# Shaping a minibinder against TsaE

Our target was the tRNA threonylcarbamoyladenosine biosynthesis protein TsaE, from Gammaproteobacteria.

Target sequence: MTGPAVQLIDEAATVAHGRAFAKRLTAGQIVYLEGALGAGKTTWVKGLLSGLGYAGVVTSPTFTLVECYTLPQLTLCHFDLYRLQDPQELEMIGFRDYLSPTALCCIEWPQRGVGALPRADWVLEFRHHEQGGRTLCCSRQKV

Starting binder: MREEPRFEDAEAEERVRRVLRRLQRSLYERALRNGGTLSPEDIREAFEEFRRLTPGLPEDEARYILFKVLRNIDFILKLAEERARREAAR

Predicted structure:
Amino acid sequence: MTGPAVQLIDEAATVAHGRAFAKRLTAGQIVYLEGALGAGKTTWVKGLLSGLGYAGVVTSPTFTLVECYTLPQLTLCHFDLYRLQDPQELEMIGFRDYLSPTALCCIEWPQRGVGALPRADWVLEFRHHEQGGRTLCCSRQKV
Amino acid sequence: MREEPRFEDAEAEERVRRVLRRLQRSLYERALRNGGTLSPEDIREAFEEFRRLTPGLPEDEARYILFKVLRNIDFILKLAEERARREAAR
């Protein structure tokens, strides 16, 4: 079910949305983060980590493919597939073993991994707003 | 928010990323064979191959990449153990 588009007027609004969204997510879930480069996906994950109680440094996984964070109730695994050239590269990093009941997986650029990714529980679509800021649509996938 | 290595061009970066993935696979496979652990020798041998395949990469950047790979392996080993225990308990 797709919720209404939300306007995120600046970076702080994107962070705040991610922080608030933490309450809707649980371990074992897969979240797809879709949208163009610079549309706020990584910023949103920073907010999400804050909402889950993480106070440390947040590093972009674009180069390393994945960055993980330990939280009281789960492990958050943040993937960025932007530079993925072949979905088999996910197997090389042990992707299947990240898919744990105790992991919450957030995947940027999921279209680069077609054929190798599990179905998402959530799809978040980030778009640039023509007057600045971002628009975000959140879709819970069918049960 | 980035602490990524810097590269002269996109082709150099892509080569290092491919070799990085091989490093992670090699170390992860070694850890699995050794019951979830890596010896200093395992790390040294895998890193020496990584360095041979990335001759233009400065030492401090190579060490940073190794750090990130080892951190990723620590997480994935924990997650794999948790999954295996859930399956064994069925």
């Amino acid at each position: 079910m797709t919720g209404p588009a939300v306007q995120l007027i600046d970076e702080a609004a994107t962070v705040a949305h991610g922080r608030a969204f933490a309450k809707r997510l649980t371990a074992g879930q897969i979240v797809y983060l879709e949208g163009a480069l610079g549309a706020g996906k990584t910023t949103w994950v920073k907010g999400l980590l804050s909402g889950l109680g993480y106070a440390g440094v947040v590093t972009s996984p674009t180069f390393t493919l994945v960055e993980c964070y330990t939280l009281p109730q789960l492990t958050l695994c943040h993937f960025d597939l932007y530079r993925l050239q072949d979905p088999q590269e996910l197997e090389m990093i042990g992707f299947r073993d990240y898919l744990s009941p105790t992991a919450l997986c957030c995947i940027e650029w999921p279209q680069r991994g077609v054929g190798a990714l599990p179905r998402a529980d959530w799809v978040l679509e980030f778009r640039h707003h023509e007057q600045g800021g971002r628009t975000l649509c959140c879709s819970r996938q069918k049960v | 928010m980035r602490e990524e290595p810097r590269f002269e061009d996109a082709e150099a970066e892509e080569r290092v990323r491919r070799v990085l993935r091989r490093l992670q696979r090699s170390l992860y496979e070694r850890a699995l064979r050794n019951g979830g652990t890596l010896s200093p020798e395992d790390i040294r041998e895998a890193f020496e191959e990584f360095r041979r395949l990335t001759p233009g990469l400065p030492e401090d950047e190579a060490r940073y990449i190794l750090f990130k790979v080892l951190r990723n392996i620590d997480f994935i080993l924990k997650l794999a153990e948790e999954r295996a225990r859930r399956e064994a308990a069925r």

Every structure and binding outcome I describe was computed, not measured.

## The third helix and its neighbors

Round 1 brought p.Arg71Met, p.Ala80Asn and p.Glu82Ser. If these mutations were made, the prediction ran, the binder would bind far worse. In its third helix, Arg71 had formed a salt bridge with target Glu67 and a hydrogen bond to the Cys68 backbone. Ala80 had rested against target Asp97, and Glu82 had hydrogen-bonded to target Thr102. The variant found no reliable pose, so we kept the starting design.

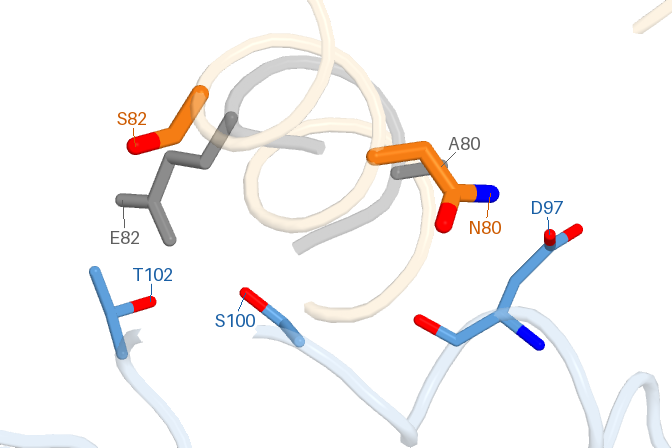
Here p.Ala80Asn and p.Glu82Ser are overlaid on the earlier pose, with old side chains gray, new ones orange, and target Asp97, Ser100 and Thr102 blue. Dashes in these pictures mark polar contacts in a single prediction; a bond that most other predictions lack is treated as absent in the text.

The computed verdict on round 2, p.Ile65Leu with p.Ile76Leu, was improved binding. Binder position 65 still met target Phe63, while position 76 kept target Asp97 and Tyr98 but left Gly94. In the first helix, binder Val16 gained Phe63. Perhaps moving the side-chain branches let the helices settle better. Both leucines went forward.

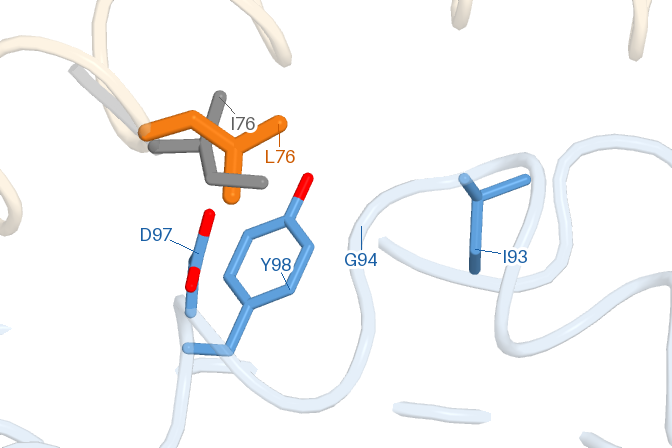
This is p.Ile76Leu beside target Ile93, Gly94, Asp97 and Tyr98.

Round 3 combined p.Arg2Glu, p.Arg25Lys and p.Arg71Phe, and my read was probably a large loss in predicted affinity. Again no dependable pose emerged. Binder Arg2 had lacked a steady partner, and Arg25 had leaned on target Met92. I suspected position 71, where phenylalanine could supply neither charge nor hydrogen bond.

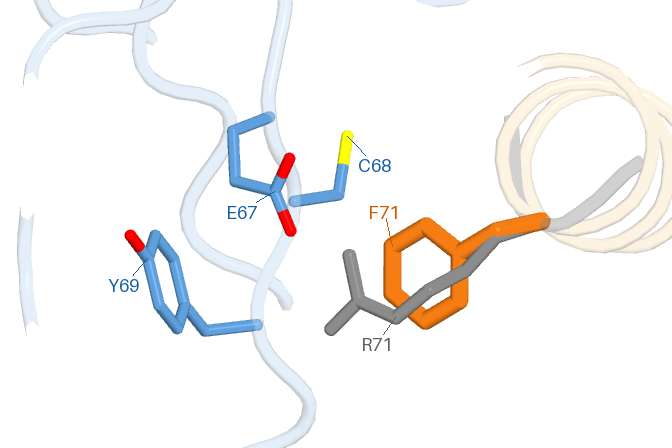
Here p.Arg71Phe is superimposed on the earlier pose near target Glu67, Cys68 and Tyr69.

For round 4, we computed p.Arg21Leu with p.Leu79Phe against the best design so far, and the outcome was positive for binding. Binder Leu21 gave up a salt bridge to target Glu89 and a hydrogen bond to the Phe63 backbone, but still lay against Glu89 and Met92. Leu79 had touched only target Tyr98; phenylalanine also reached Thr75, Cys77, Ser100 and Ala103. The ring seemed to fill that patch better, and both mutations stayed.

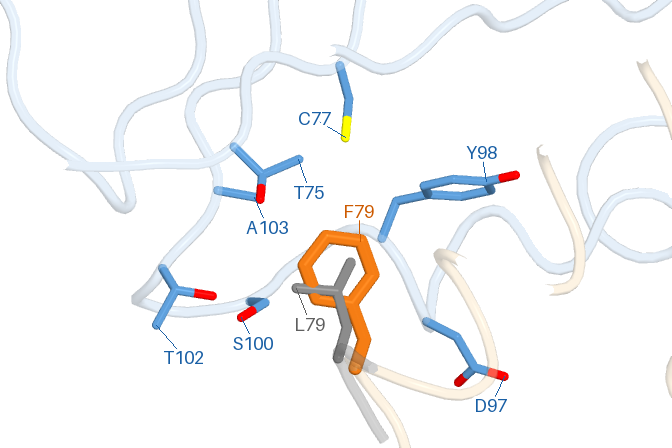
This is p.Leu79Phe among target Thr75, Cys77, Tyr98, Ser100 and Ala103.

With round 5's p.Pro5Met, p.Lys68Leu and p.Arg83His, the binder was expected to bind less avidly than the best design so far. Met5 lost proline's faint touch on target Phe63. Binder Leu68 met target Thr64 instead of pairing with Glu67, and binder His83 kept a hydrogen bond to the target Asp97 backbone but lost the salt bridge. These acids apparently preferred positive partners.

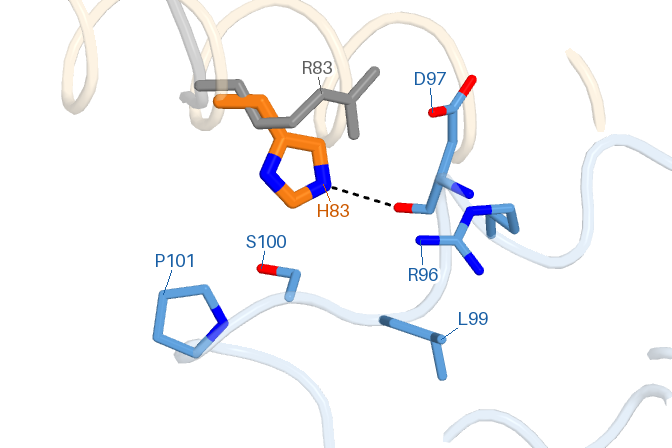
Here p.Arg83His appears near target Asp97, Ser100 and Pro101.

In round 6, p.Phe7Val and p.Phe79Val, placed in the best design so far, shifted predicted binding very unfavorably. Binder Val7 no longer held target Phe63, and Val79 retained only target Ser100. Valine was probably too short to span either gap.

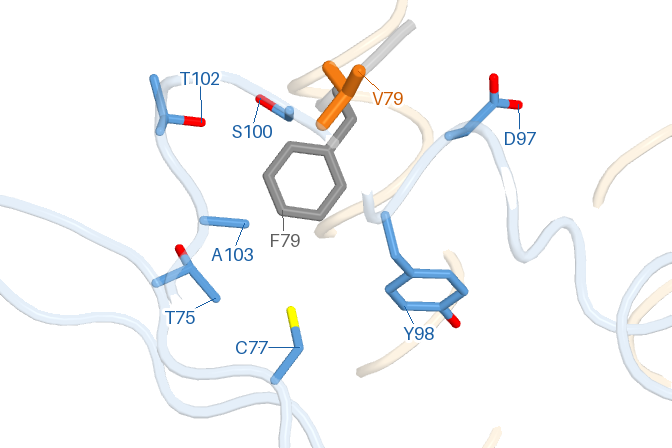
This is p.Phe79Val facing target Thr75, Cys77, Tyr98 and Ser100.

## The opening loop and the surface around target Phe63

If round 7's p.Glu4Tyr and p.Glu82Trp were made, the model said, the binder would bind worse. Binder Glu4 had only grazed target Thr62 and Phe63, whereas tyrosine settled against Phe63 and hydrogen-bonded to target Arg83. But binder Trp82 traded hydrogen bonds with target Ser100 and Thr102 for packing on Pro101 and Thr102. Bulk seemed a poor substitute for accepting bonds from those hydroxyls.

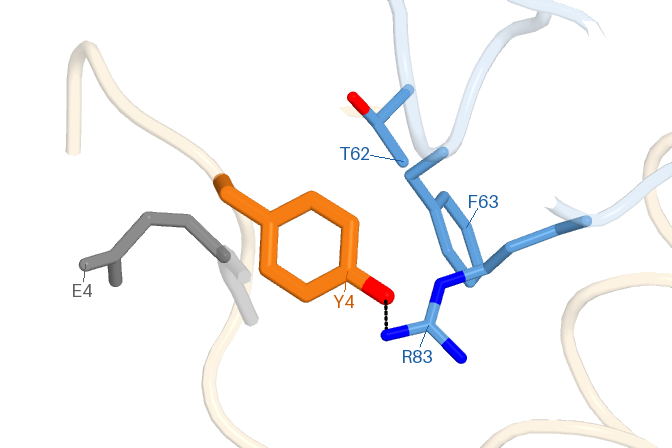
Here p.Glu4Tyr is shown with target Thr62, Phe63 and Arg83.

Round 8 tried p.Phe7Ile, p.Arg22Met and p.Glu49Thr, and the predicted verdict was improved binding. Binder Ile7 kept target Phe63, Met22 loosened arginine's contact with target Met92, and position 49, in the second helix, stayed off the interface. The gains lay in the binder's opening loop, where Met1, Arg2 and Glu4 picked up target Glu67, Thr59 and Pro61, respectively. Isoleucine may have freed room for the loop while reaching farther than valine. We carried all three forward.

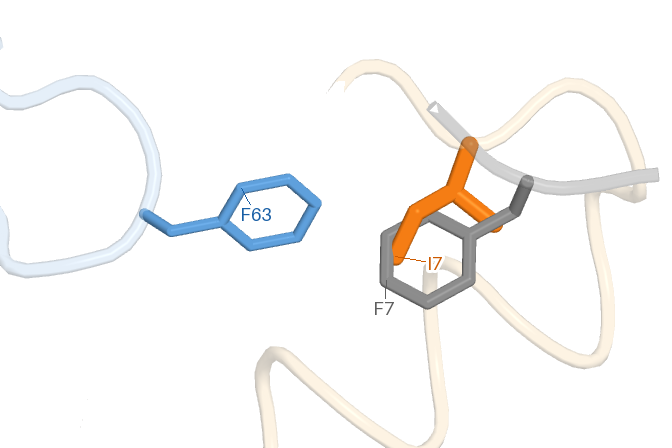
This is p.Phe7Ile beside target Phe63.

My read on round 9, with p.Pro5Gln, p.Arg17Lys and p.Arg71Ile, was probably a steep drop in modelled affinity. Binder Lys17 preserved the salt bridge to target Glu89, though it lost Gln85. Gln5 had no steady partner, and Ile71 abandoned target Glu67 and Cys68. The binder's opening residues also let go.

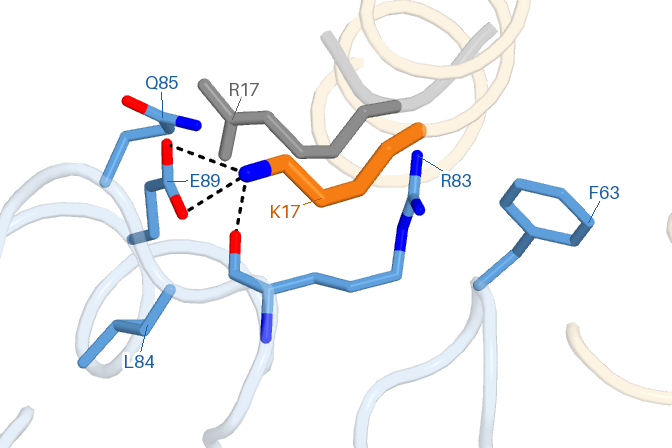
Here p.Arg17Lys sits among target Phe63, Arg83, Gln85 and Glu89.

## The face around target Tyr98 and its flanks

In round 10, p.Glu3Leu with p.Phe79Leu computed as negative for binding against the best design so far. Binder Leu3 lost target Thr59, and neighboring loop contacts went too. Leu79 reached target Tyr98, Ser100 and Ala103 but missed Thr75 and Cys77, again suggesting that the ring covered this patch better.

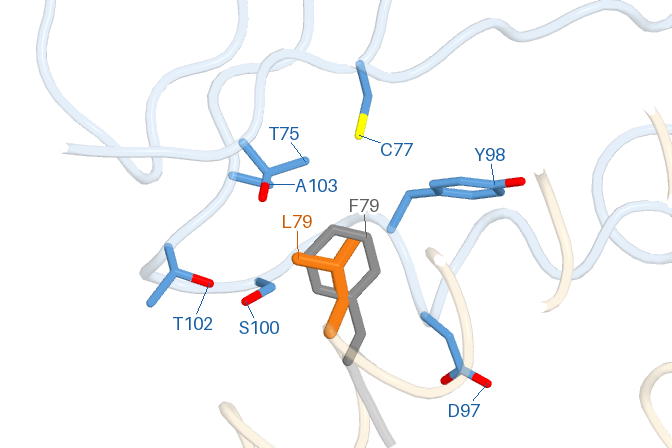
This is p.Phe79Leu near target Thr75, Cys77, Tyr98 and Ala103.

Round 11's binder, carrying p.Tyr28Lys, p.Phe79Met and p.Arg86Thr, was predicted to bind less avidly than the best design so far. Binder Lys28 replaced tyrosine's hydrogen bond and packing on target Asp97 with a salt bridge. Met79 held only target Tyr98, and Thr86 lost target Pro101. The new charge pair apparently could not repay the missing surface.

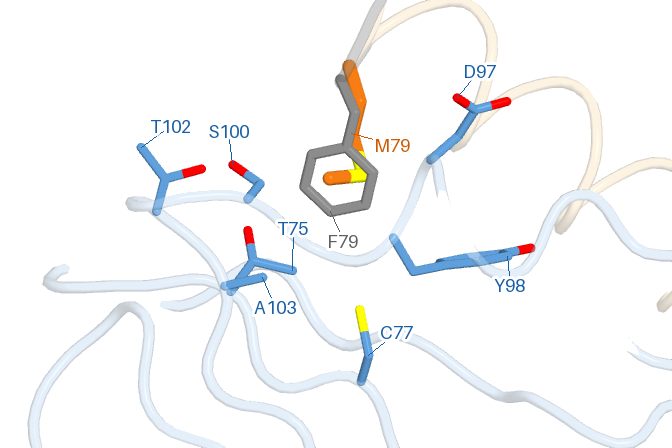
Here p.Phe79Met faces target Cys77, Tyr98 and Ser100.

Placed in the best design so far, round 12's p.Gln24Leu and p.Arg71Tyr moved computed binding sharply in the unfavorable direction. Binder Leu24 still touched target Ile93, but without glutamine's amide it could not hydrogen-bond to that residue's backbone or to Tyr98. Tyr71 merely brushed target Glu67 and Cys68. Two polar anchors had gone together.

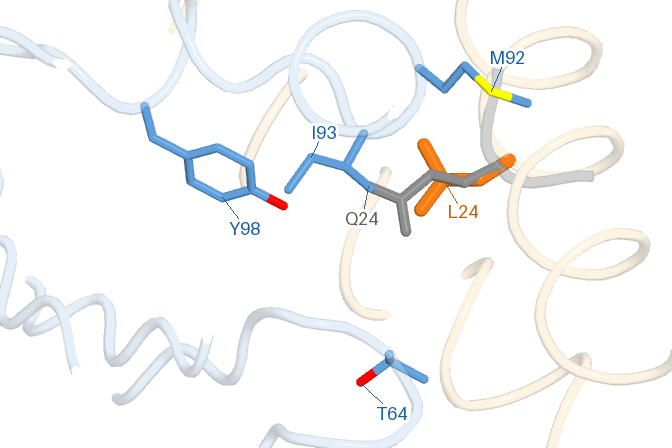
This is p.Gln24Leu with target Met92, Ile93 and Tyr98.

If p.Glu13Asn and p.Glu82Leu were made, as in round 13, the binder was predicted to bind worse. Binder Asn13 kept target Phe63 but lost the salt bridge to target Arg83. Leu82 kept its packing on target Thr102, without the hydrogen bonds. Both carboxylates had probably been contributing more than shape.

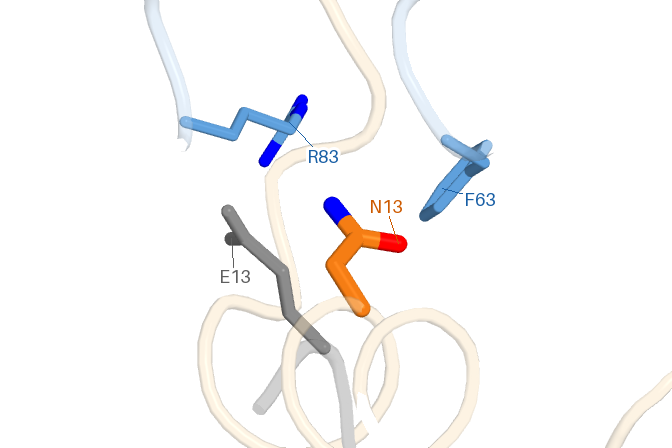
Here p.Glu13Asn is shown with target Phe63 and Arg83.

The computed verdict on round 14, p.Leu76Phe with p.Phe79Trp, was greatly reduced binding. Yet binder Phe76 added target Ile93 and Gly94, and Trp79 added target Asp97, with neither losing a partner. Those contacts did not explain the result. Two larger rings may have crowded the interface, and the binder's opening residues did lose their hold.

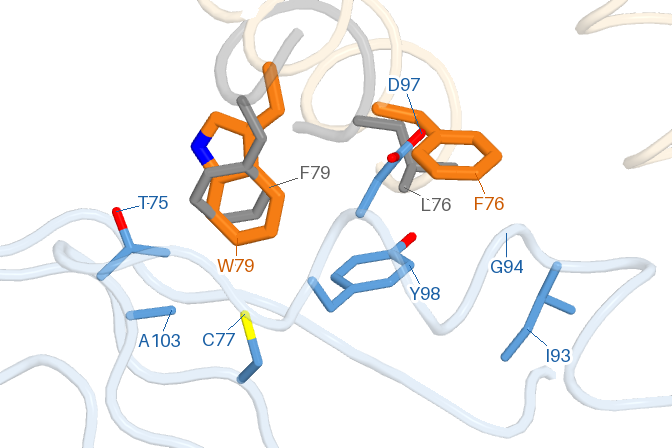
These are p.Leu76Phe and p.Phe79Trp near target Cys77, Ile93, Gly94, Asp97 and Tyr98.

## The first helix and the strand around target Glu67

Round 15 combined p.Glu4Phe, p.Glu13Asp and p.Phe75Ile, and I read the prediction as probably a loss in affinity. Since round 8, binder Glu4 had been hydrogen-bonding to the target backbone from Thr62 to Thr64, and to Thr64's side chain. Phenylalanine there made no lasting contact. Binder Asp13 kept the salt bridge to target Arg83, while Ile75 exchanged target Tyr69 for Tyr98. Losing the loop's polar anchor seemed the likeliest cost.

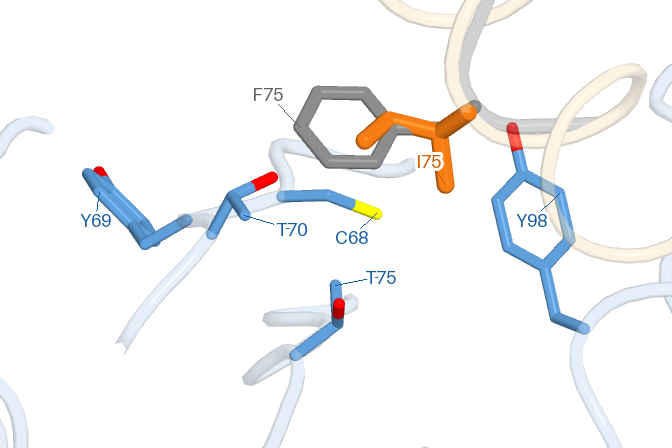
Here p.Phe75Ile sits among target Cys68, Tyr69, Thr75 and Tyr98.

Round 16 computed p.Glu13Pro, p.Met22Leu and p.Gln24Met against the best design so far, with a negative outcome for binding. Binder Leu22 met target Met92 more firmly, but Pro13 lost target Arg83 and may have strained the first helix. Met24, like leucine before it, touched target Ile93 without glutamine's hydrogen bonds.

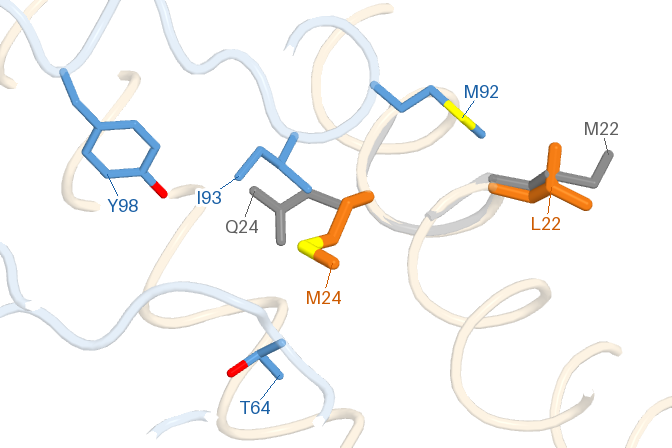
These are p.Gln24Met and p.Met22Leu beside target Met92, Ile93 and Tyr98.

With p.Arg17Phe and p.Lys68Glu, round 17's binder was expected to bind less avidly than the best design so far. Binder Phe17 gained target Leu65 but lost Gln85 and the salt bridge to Glu89. Binder Glu68 put a negative charge beside target Glu67, presumably turning attraction into repulsion. Binder Glu14 found new polar contacts with target Arg83 and Gln85, apparently too little to compensate.

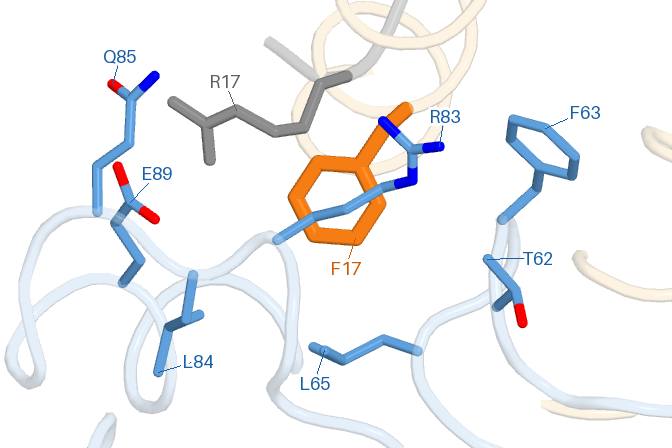
Here p.Arg17Phe is surrounded by target Phe63, Leu65, Arg83, Gln85 and Glu89.

In round 18, p.Arg71Glu and p.Leu76Met, placed in the best design so far, shifted predicted binding unfavorably. Binder Glu71 lost arginine's bonds and set acid against acid at target Glu67. Met76 kept target Tyr98 but swapped Asp97 for Gly94. This variant suffered less than those with uncharged replacements for Arg71, which charge alone could not explain.

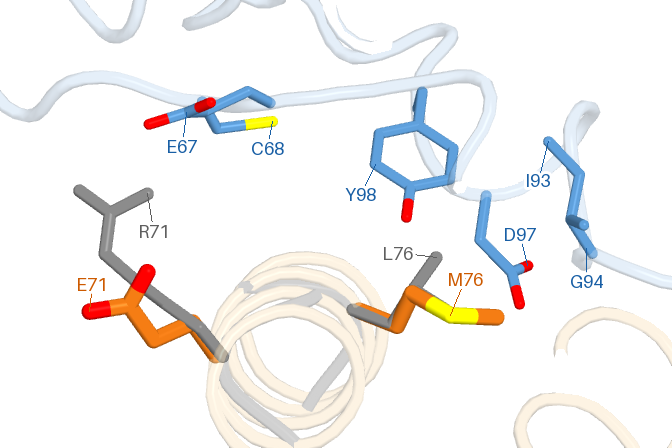
These are p.Leu76Met and p.Arg71Glu with target Glu67, Cys68, Gly94, Asp97 and Tyr98.

## The interface as a whole

The best design overall came from round 8 and carried p.Phe7Ile, p.Arg21Leu, p.Arg22Met, p.Glu49Thr, p.Ile65Leu, p.Ile76Leu and p.Leu79Phe. It was predicted to bind far better than the start, with a confidently modelled interface.

Final binder: MREEPRIEDAEAEERVRRVLLMLQRSLYERALRNGGTLSPEDIREAFETFRRLTPGLPEDEARYLLFKVLRNIDFLLKFAEERARREAAR

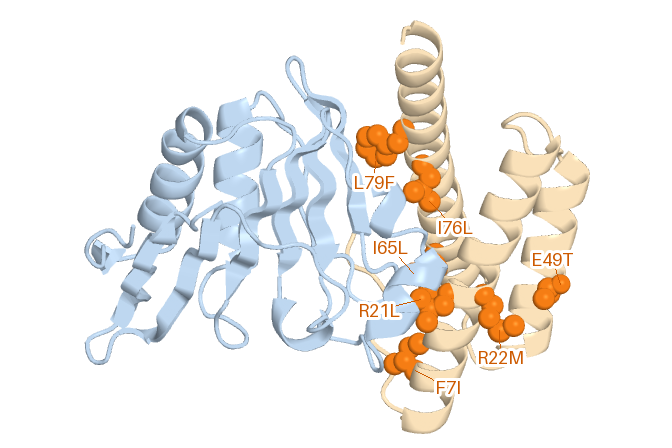
The whole final complex shows the target in pale blue, the binder in pale orange and the changed side chains as orange spheres.

So what did this target want? Mutations always came in groups, so each preference is an inference. The predictions favored hydrophobic side chains of fitting size: binder Ile7 against target Phe63, Leu21 against target Met92, and Phe75, Leu76 and Phe79 across the surface formed by target Cys68, Tyr69, Cys77 and Tyr98. Designs that replaced Phe79 fared worse, whether the substitute was smaller or larger.

Around that packing, the predictions favored matched polar partners. Binder Lys68 and Arg71 supplied positive charge to target Glu67, as did binder Arg17 to target Glu89 and binder Arg83 to target Asp97. An acid at binder position 13 complemented target Arg83. Binder Glu4 hydrogen-bonded to the target's Thr62 to Thr64 loop, Gln24 to target Ile93 and Tyr98, and Glu82 to target Ser100 and Thr102.

The predictions argued against making those anchors hydrophobic, placing acids beside target Glu67, or enlarging positions 76 and 79 together. Above all, they favored keeping binder Arg71, since every design without it fared worse, and most fared far worse.